# Mutating a minibinder against a CarD-like protein

The target is a CarD-like/TRCF RNAP-interacting domain-containing protein from Bacillales, and the sequence used may be just one domain of it. No binding was measured: every structure and effect described here is a prediction.

Target sequence: MFKTGDLIIYSTHGVCRIDDISDMTVAGETKSYYTLHPINNAQKLQISIPVDSDKVMMLTLLEAKEAKEILESFRSPGVEWNPHPNNRNREFLNVVHSGNRHEIAQVINTLARRQSEALLLNKKLYEQDRKILENAKTILVKELSLALELSEEIIDQQIAAYLSEEPVATT

Starting design: GEIISINEVDNEEVKEALYGLFEGGIIVIEYDQDGKYYQLTAQRINDDPMDMRFEVLSFEQIPPQ

Modelled complex:
Amino acid sequence: MFKTGDLIIYSTHGVCRIDDISDMTVAGETKSYYTLHPINNAQKLQISIPVDSDKVMMLTLLEAKEAKEILESFRSPGVEWNPHPNNRNREFLNVVHSGNRHEIAQVINTLARRQSEALLLNKKLYEQDRKILENAKTILVKELSLALELSEEIIDQQIAAYLSEEPVATT
Amino acid sequence: GEIISINEVDNEEVKEALYGLFEGGIIVIEYDQDGKYYQLTAQRINDDPMDMRFEVLSFEQIPPQ
């Protein structure tokens, strides 16, 4: 249970602050709701969600130790590539929506490595692959930046450095 | 009542808020569009990540804060 003033990750969209916890009546049912706003979207957007809902992706912030492990996991070769685009996109989107940051990082790692390979051959990833990569990476880089207290640029540079190295298979 | 797809939503901040729902999830979103304030209450009605759909439970213009 979160409290007023807490920072949380709402969905894949980034860091939000809980502004208030109060009752709201929606569709004839009165329940306690969190009211929150994205911290980098000052007062343009407010979101209210039921306190007891398990149908909304709310995550605690990453701690520095876990964030370091996730960043370093970009040394691995990534996960298996499903050659069928629709099946691959569904698999990756399900992972991204699960909120499992270690698995999300491996989706990003896999797509980023394939994008680098495609670029060397003067090719592009399919559009949906590029969208998944861009959206997921933007959010994960923000989370890592916050947890490690490094700029997003430094996080991006570190990921790029790992992608340029020979992958290390996990044992 | 009305059923909408995520792809029909033309406000990116509203889209981002809707992405956070799993099937059955309910959200109330208050936002600014072109100097007017709105309140959208929506429920996610399906589990397809490739085509997210929502029932609009209410939609109204609200006073600015």

The 65-residue binder began with three areas of contact. Its first helix and the following loop lay against the target's Tyr10, Ser11, His13 and Lys55 to Met57. Its second strand paired with a target strand through backbone hydrogen bonds, Val28 to the target's Ser48 and Glu30 to the target's Gln46, while Ile27 packed against the target's Tyr10, Ile47 and Ile49. Finally, a binder loop carrying Asp48, Pro49 and Met50 met a target helix at Arg90, Leu93 and Asn89.

All mutations were in the binder, and each trial was built on and compared with the best design so far.

## Trial 1: F22Y

F22Y made predicted binding stronger and was carried forward. In the loop after the first helix, Phe22 had packed against the target's Lys55, Val56 and Met57, with a backbone hydrogen bond to Lys55. Tyrosine preserved all this, reached the target's His97, and hydrogen-bonded to the backbone of His97 and Ser98. The binder's Tyr19 and Met52 also gained contact with His97. The added hydroxyl probably helped by finding polar partners at no cost to the ring's packing.

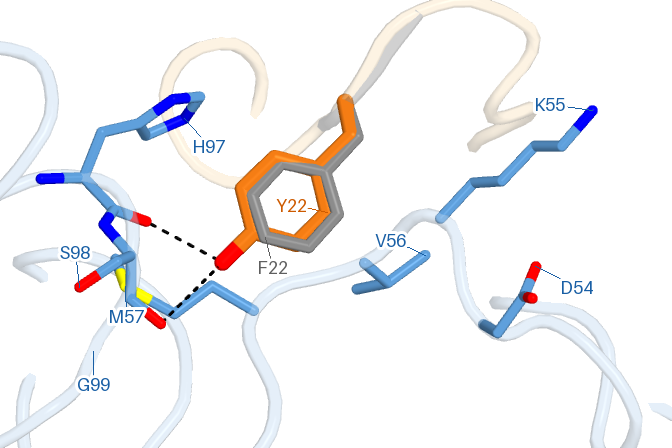
F22Y near the target's Lys55, Val56, Met57, His97 and Ser98, with the old side chain gray, the new one orange and target residues blue. Dashes in these pictures mark polar contacts in a single prediction; the text follows the consensus of the predictions, so the two can differ.

## Trial 2: P49H

With P49H, predicted binding was weaker, and the mutation was dropped. The binder's Pro49 had rested on the target's Leu93, whereas histidine found no lasting partner. Farther away, the binder's Tyr22 lost its bond to the target's Ser98. Proline offers a compact nonpolar surface and restricts the backbone, and either property may have mattered in this loop.

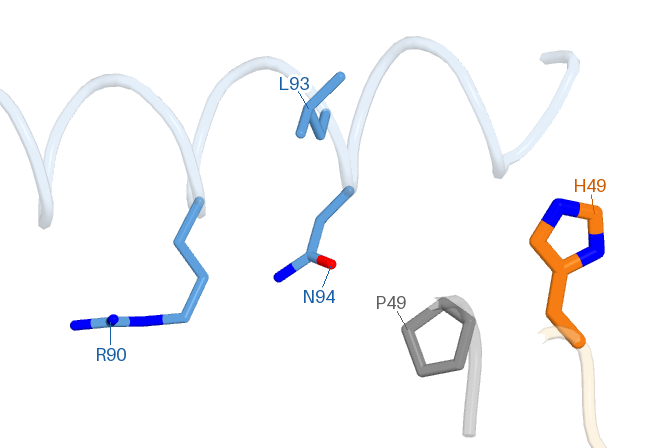
P49H beside the target's Arg90, Leu93 and Asn94.

## Trial 3: Y22S/Y37I

The pair Y22S/Y37I weakened predicted binding and was set aside. The binder's Ser22 hydrogen-bonded to the target's Tyr10 but gave up the tyrosine's contacts with Lys55 to Met57, His97 and Ser98. In the third strand, Ile37 lost the packing that Tyr37 had made against the target's Lys44. A hydroxyl on a short side chain seems a poor substitute for one on a ring, although either mutation could have caused the decline.

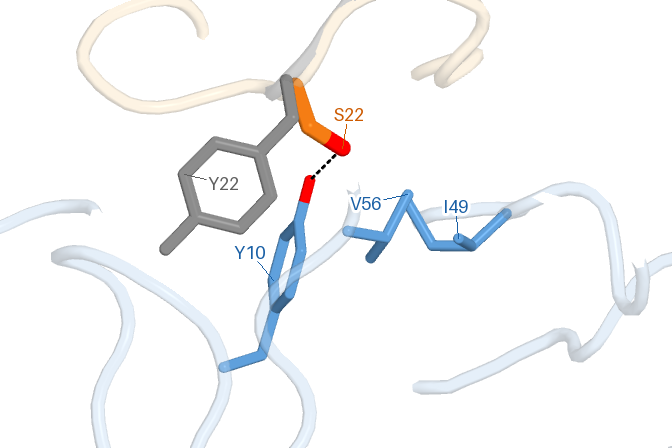
Y22S with the target's Tyr10, Ile49 and Val56, the old binder overlaid on the new pose.

## Trial 4: Y19V/E30G

Predicted binding was weaker for Y19V/E30G, so neither mutation was kept. From the first helix, Tyr19 had touched the target's Thr12 and His97; the shorter valine held neither. Gly30 lost the strand-pairing bond to the target's Gln46. Glycine can make backbone hydrogen bonds, but its flexibility may have loosened the strand. The two effects could not be separated.

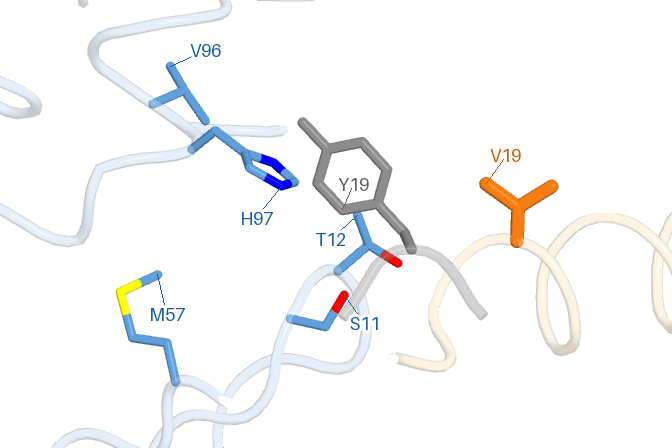
Y19V near the target's Thr12, Met57 and His97.

## Trial 5: E16Q/A17S

E16Q/A17S gave stronger predicted binding and became the best design so far, with Tyr22 still in place. Both positions lie in the first helix and kept their earlier contacts. Gln16 added hydrogen bonds to the side chain and backbone of the target's Thr12, and Ser17 added one to the target's His13 while still packing on Ile47. The binder's Glu13 lost some packing.

Unlike glutamate, glutamine can donate hydrogen bonds through its side chain, and serine adds a hydroxyl with little bulk. Both plausibly suit this polar patch, but the credit belongs to the pair.

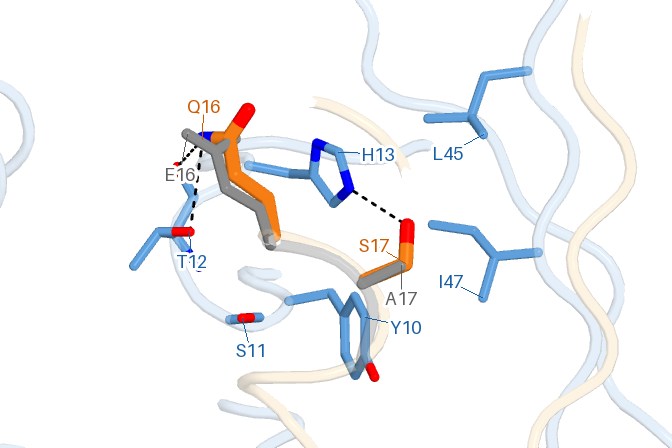
E16Q/A17S against the target's Tyr10, Ser11, Thr12, His13 and Ile47.

## Trial 6: D48H

D48H left predicted binding much weaker and was discarded. The binder's Asp48 had formed a salt bridge with the target's Arg90, which histidine, lacking a negative charge, could not replace. The binder shifted, and even its first helix lost bonds to the target's Ser11 and His13. The charge pair may therefore have helped position the whole binder.

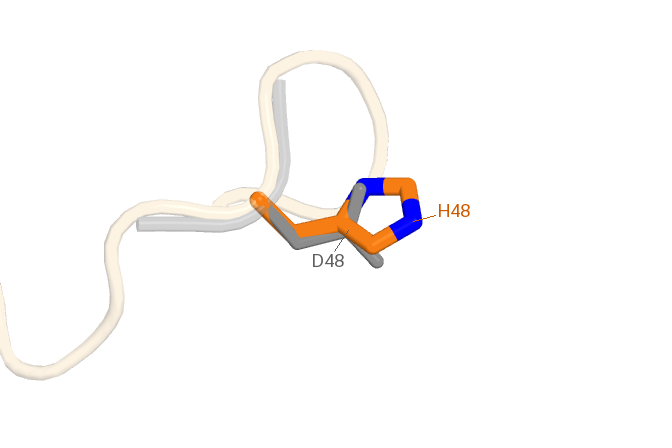
D48H, with the old binder overlaid on the new pose and no target residue near enough to draw.

## Trial 7: G20N/T41M

After G20N/T41M, predicted binding was far weaker, and the pair was rejected. Gly20, in the first helix, had made backbone bonds to the target's Ser11 and Met57. Asparagine kept the former and added contacts with Thr12, but the Met57 bond disappeared and the binder moved. Position 41, in the third strand, only grazed the target as either threonine or methionine. The close approach at position 20 may leave little room for a side chain, though that mutation was never tested alone.

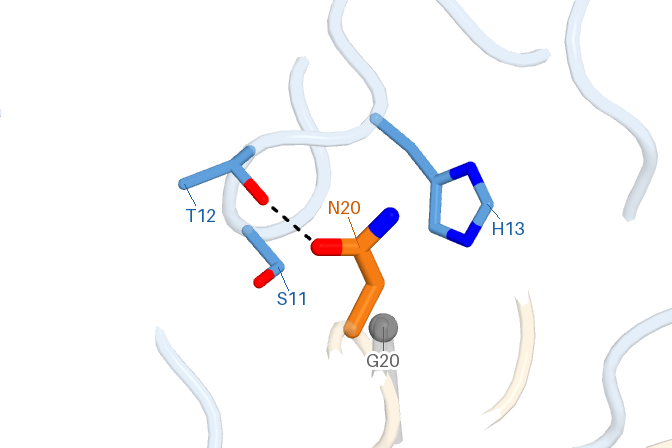
G20N by the target's Ser11, Thr12 and His13, the old binder superimposed on the new pose.

## Trial 8: G25Q/D48S

G25Q/D48S sharply weakened predicted binding and was not kept. In the second strand, Gln25 gained a hydrogen bond to the target's Ser53 and packing on Met57, where glycine had hardly made contact. However, the binder's Ser48 lost the salt bridge to the target's Arg90, and its Gln16 lost the bonds to the target's Thr12. The result agreed with a need for negative charge at position 48, without clearing Gln25 of blame.

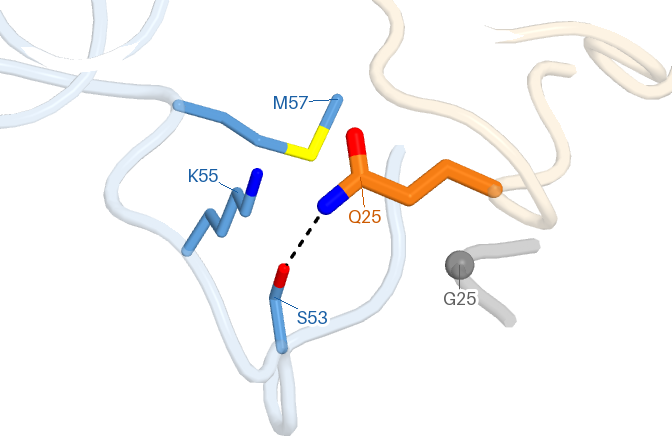
G25Q near the target's Ser53, Lys55 and Met57.

## Trial 9: E30M/R44E

Weaker predicted binding followed E30M/R44E, and the best design so far stood. The binder's Met30 retained the backbone bond to the target's Gln46 and added packing there. In the third strand, Arg44 had only brushed the target's His97, and glutamate made no stable contact. The binder's Tyr19 traded His97 for the target's Asn135, and its Tyr22 lost the bond to the target's Ser98. Disturbance around His97 may have outweighed the new packing.

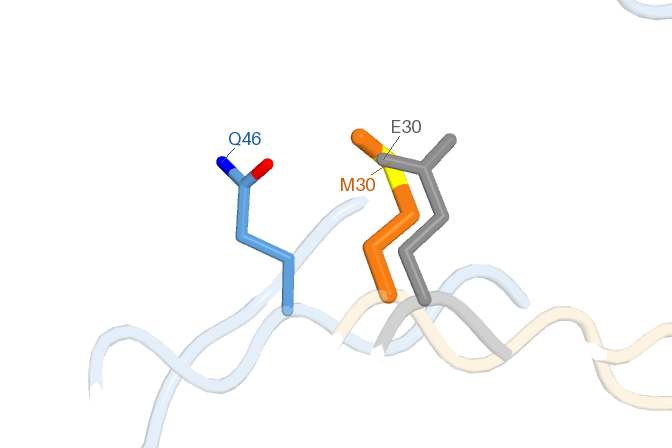
E30M next to the target's Gln46.

## Trial 10: D32K/R44M

For D32K/R44M, predicted binding was much weaker, and both mutations were dropped. The binder's Asp32, in the second strand, had been at the edge of contact with the target's Lys44. Neither new side chain engaged the target, and the binder shifted. Placing one lysine near another may have caused repulsion, but the binder's Arg44 was removed too, and such faint original contacts explain little.

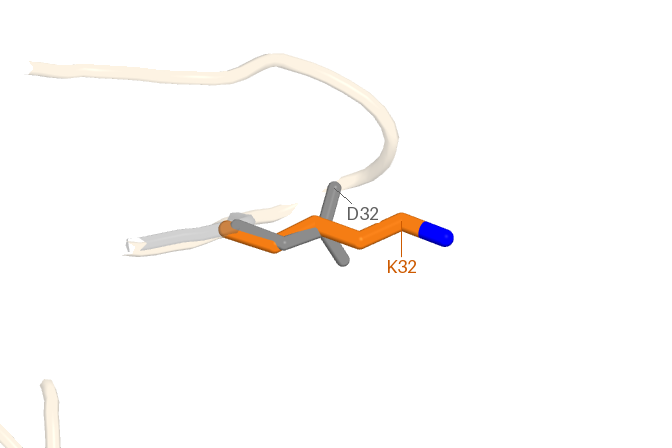
D32K, with the old binder laid over the new pose and no target residue close enough to show.

## Trial 11: Y19E

Y19E made predicted binding far weaker and was abandoned. In the best design so far, Tyr19 packed against the target's Thr12, Met57 and His97, with a hydrogen bond to His97 involving backbone. Glutamate scarcely reached His97, and the binder moved. This single mutation suggests that the site favors a broad ring able to touch several residues at once.

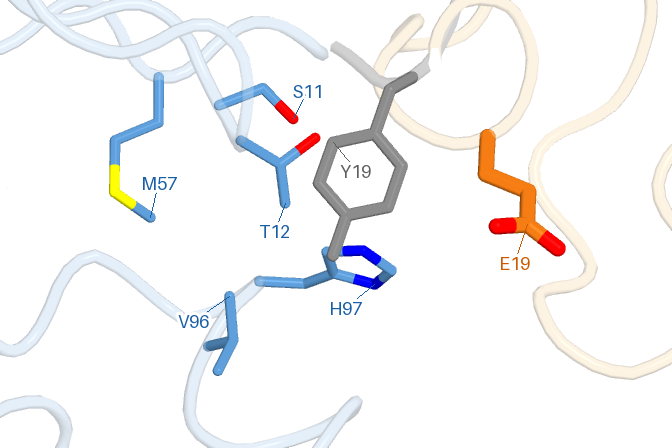
Y19E among the target's Thr12, Met57 and His97.

## Trial 12: Y19M/I27Y

Predicted binding became much weaker with Y19M/I27Y, which was not carried forward. The binder's Met19 kept none of the tyrosine's contacts, hinting that nonpolar character alone was insufficient. In the second strand, Ile27 had fitted against the target's Tyr10, Ile47 and Ile49; Tyr27 met Leu45 instead, in a shifted pose. The ring may have been too bulky for that hydrophobic patch, but its share of the loss is unknown.

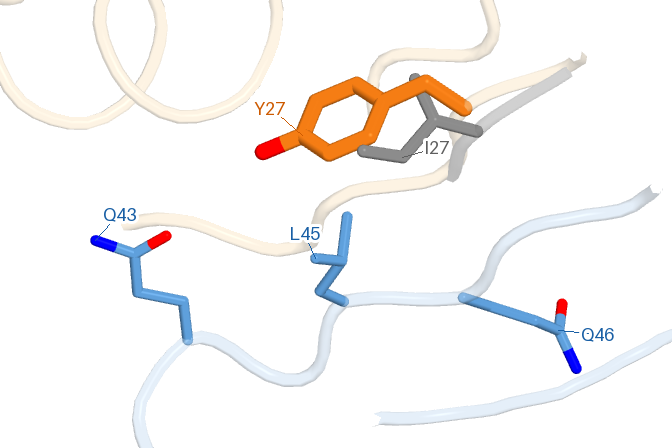
I27Y near the target's Gln43, Leu45 and Gln46, the old binder overlaid on the new pose.

## Trial 13: M50F/M52F

M50F/M52F produced far weaker predicted binding and was rejected. In the binder's loop, Met50 had packed on the target's Asn89 and Arg90, and Met52 on His97. Phe50 retained only Arg90, and Phe52 had no consistent contact. Flexible methionines may follow this helical surface better than rigid rings do, though only the pair was tested.

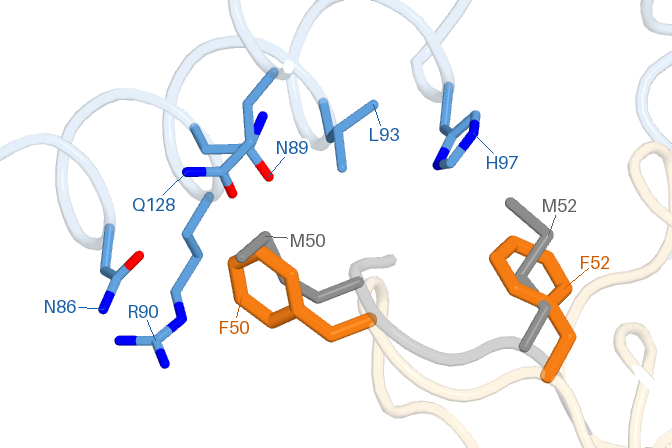
M50F/M52F facing the target's Asn89, Arg90, Leu93 and His97.

## Trial 14: P49S

With P49S, predicted binding was far weaker, so proline stayed. The binder's Pro49 had by now been packing against the target's Arg90, Leu93 and Asn94. Serine held none of them, and the binder adopted a different pose. Since a larger and a smaller polar residue both fared worse, proline's nonpolar ring or rigidity probably mattered more than size alone.

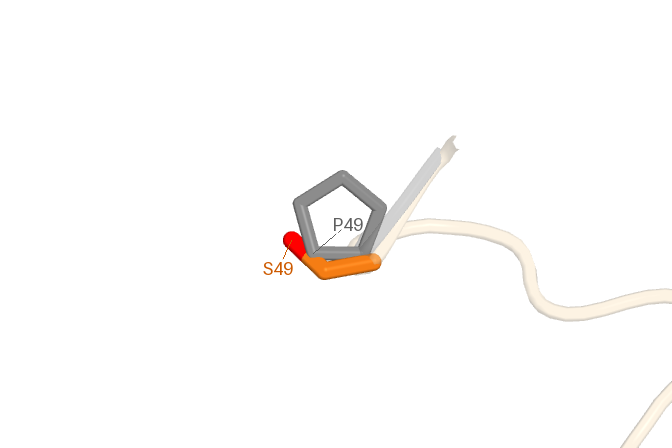
P49S, with the old binder superimposed on the new pose and no target residue within drawing range.

## Trial 15: S17A/Y22F

S17A/Y22F, which restored two starting residues, greatly weakened predicted binding and was discarded. Removing the two hydroxyls cost the binder's position 17 its side-chain bond to the target's His13, and position 22 its contacts with the target's His97 and Ser98. Gln16, though unchanged, also lost its bonds to the target's Thr12. These hydrogen bonds may support one another, but Ser17's own contribution remained unresolved.

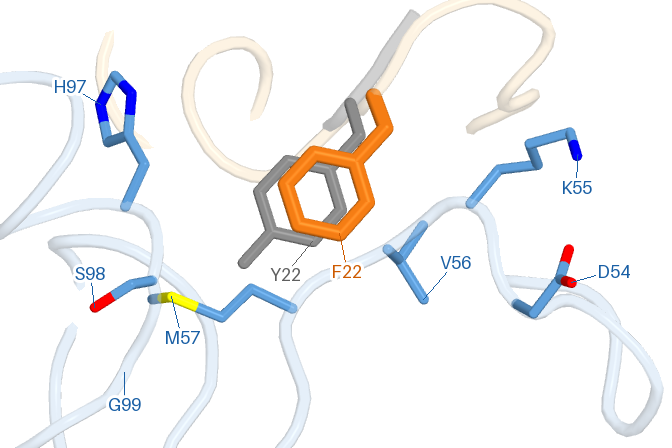
Y22F alongside the target's Lys55, Val56, Met57, His97 and Ser98.

## Trial 16: R44K

Predicted binding was much weaker with R44K, and arginine was retained. Lysine preserved the binder's positive charge but lost the marginal contact with the target's His97, while the binder's Gln16 and Tyr19 lost contacts with the target's Thr12. So slight a local change does not explain so large an effect. Arginine may have had an indirect structural role.

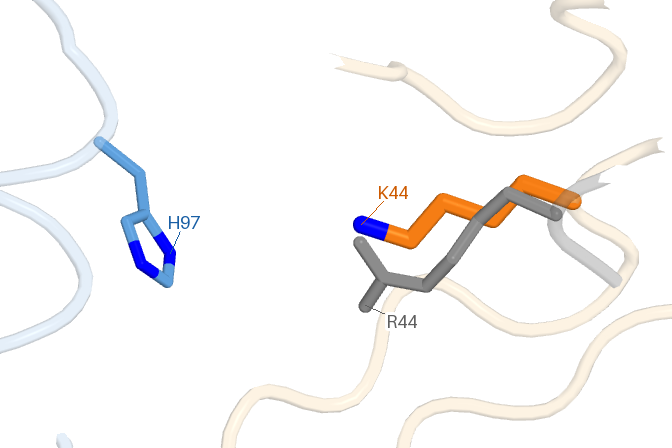
R44K near the target's His97.

## The final design

The best design overall came from trial 5 and carried E16Q/A17S/F22Y. Its predicted binding was far stronger than that of the starting design, and its interface was modelled with confidence.

Final sequence: GEIISINEVDNEEVKQSLYGLYEGGIIVIEYDQDGKYYQLTAQRINDDPMDMRFEVLSFEQIPPQ

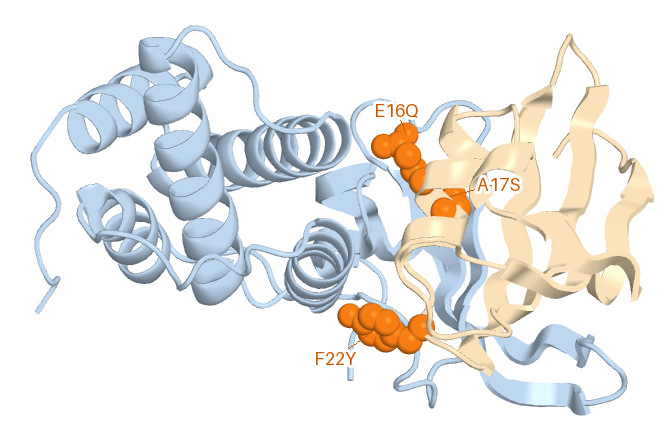
The whole final complex, with the target pale blue, the binder pale orange and side chains that differ from the start as orange spheres.

## What this target wants from a binder

The predictions favor tyrosines at binder positions 19 and 22, packing against the target's Met57 and His97, with Tyr22 also hydrogen-bonding to the backbone of His97 and Ser98. Opposite the target's Thr12 and His13, they favor the neutral hydrogen-bonding pair Gln16 and Ser17. Against the target helix, they favor a negative charge at binder position 48 for Arg90, and proline at 49 for Leu93 and its neighbors. Arginine was preferred at binder position 44, for reasons the contacts left unclear.

Less certain evidence, from paired mutations, supports keeping the binder's Gly20 for close backbone contact, Ile27 for the hydrophobic patch, and flexible methionines at 50 and 52. The strand pairing through binder positions 28 and 30 also appears worth preserving.

The predictions argue against removing either tyrosine ring, the salt bridge or the proline, and more tentatively against adding bulk at 20 or 27. New local contacts did not ensure stronger predicted binding: the favored designs added hydrogen bonds while keeping the main existing contacts intact.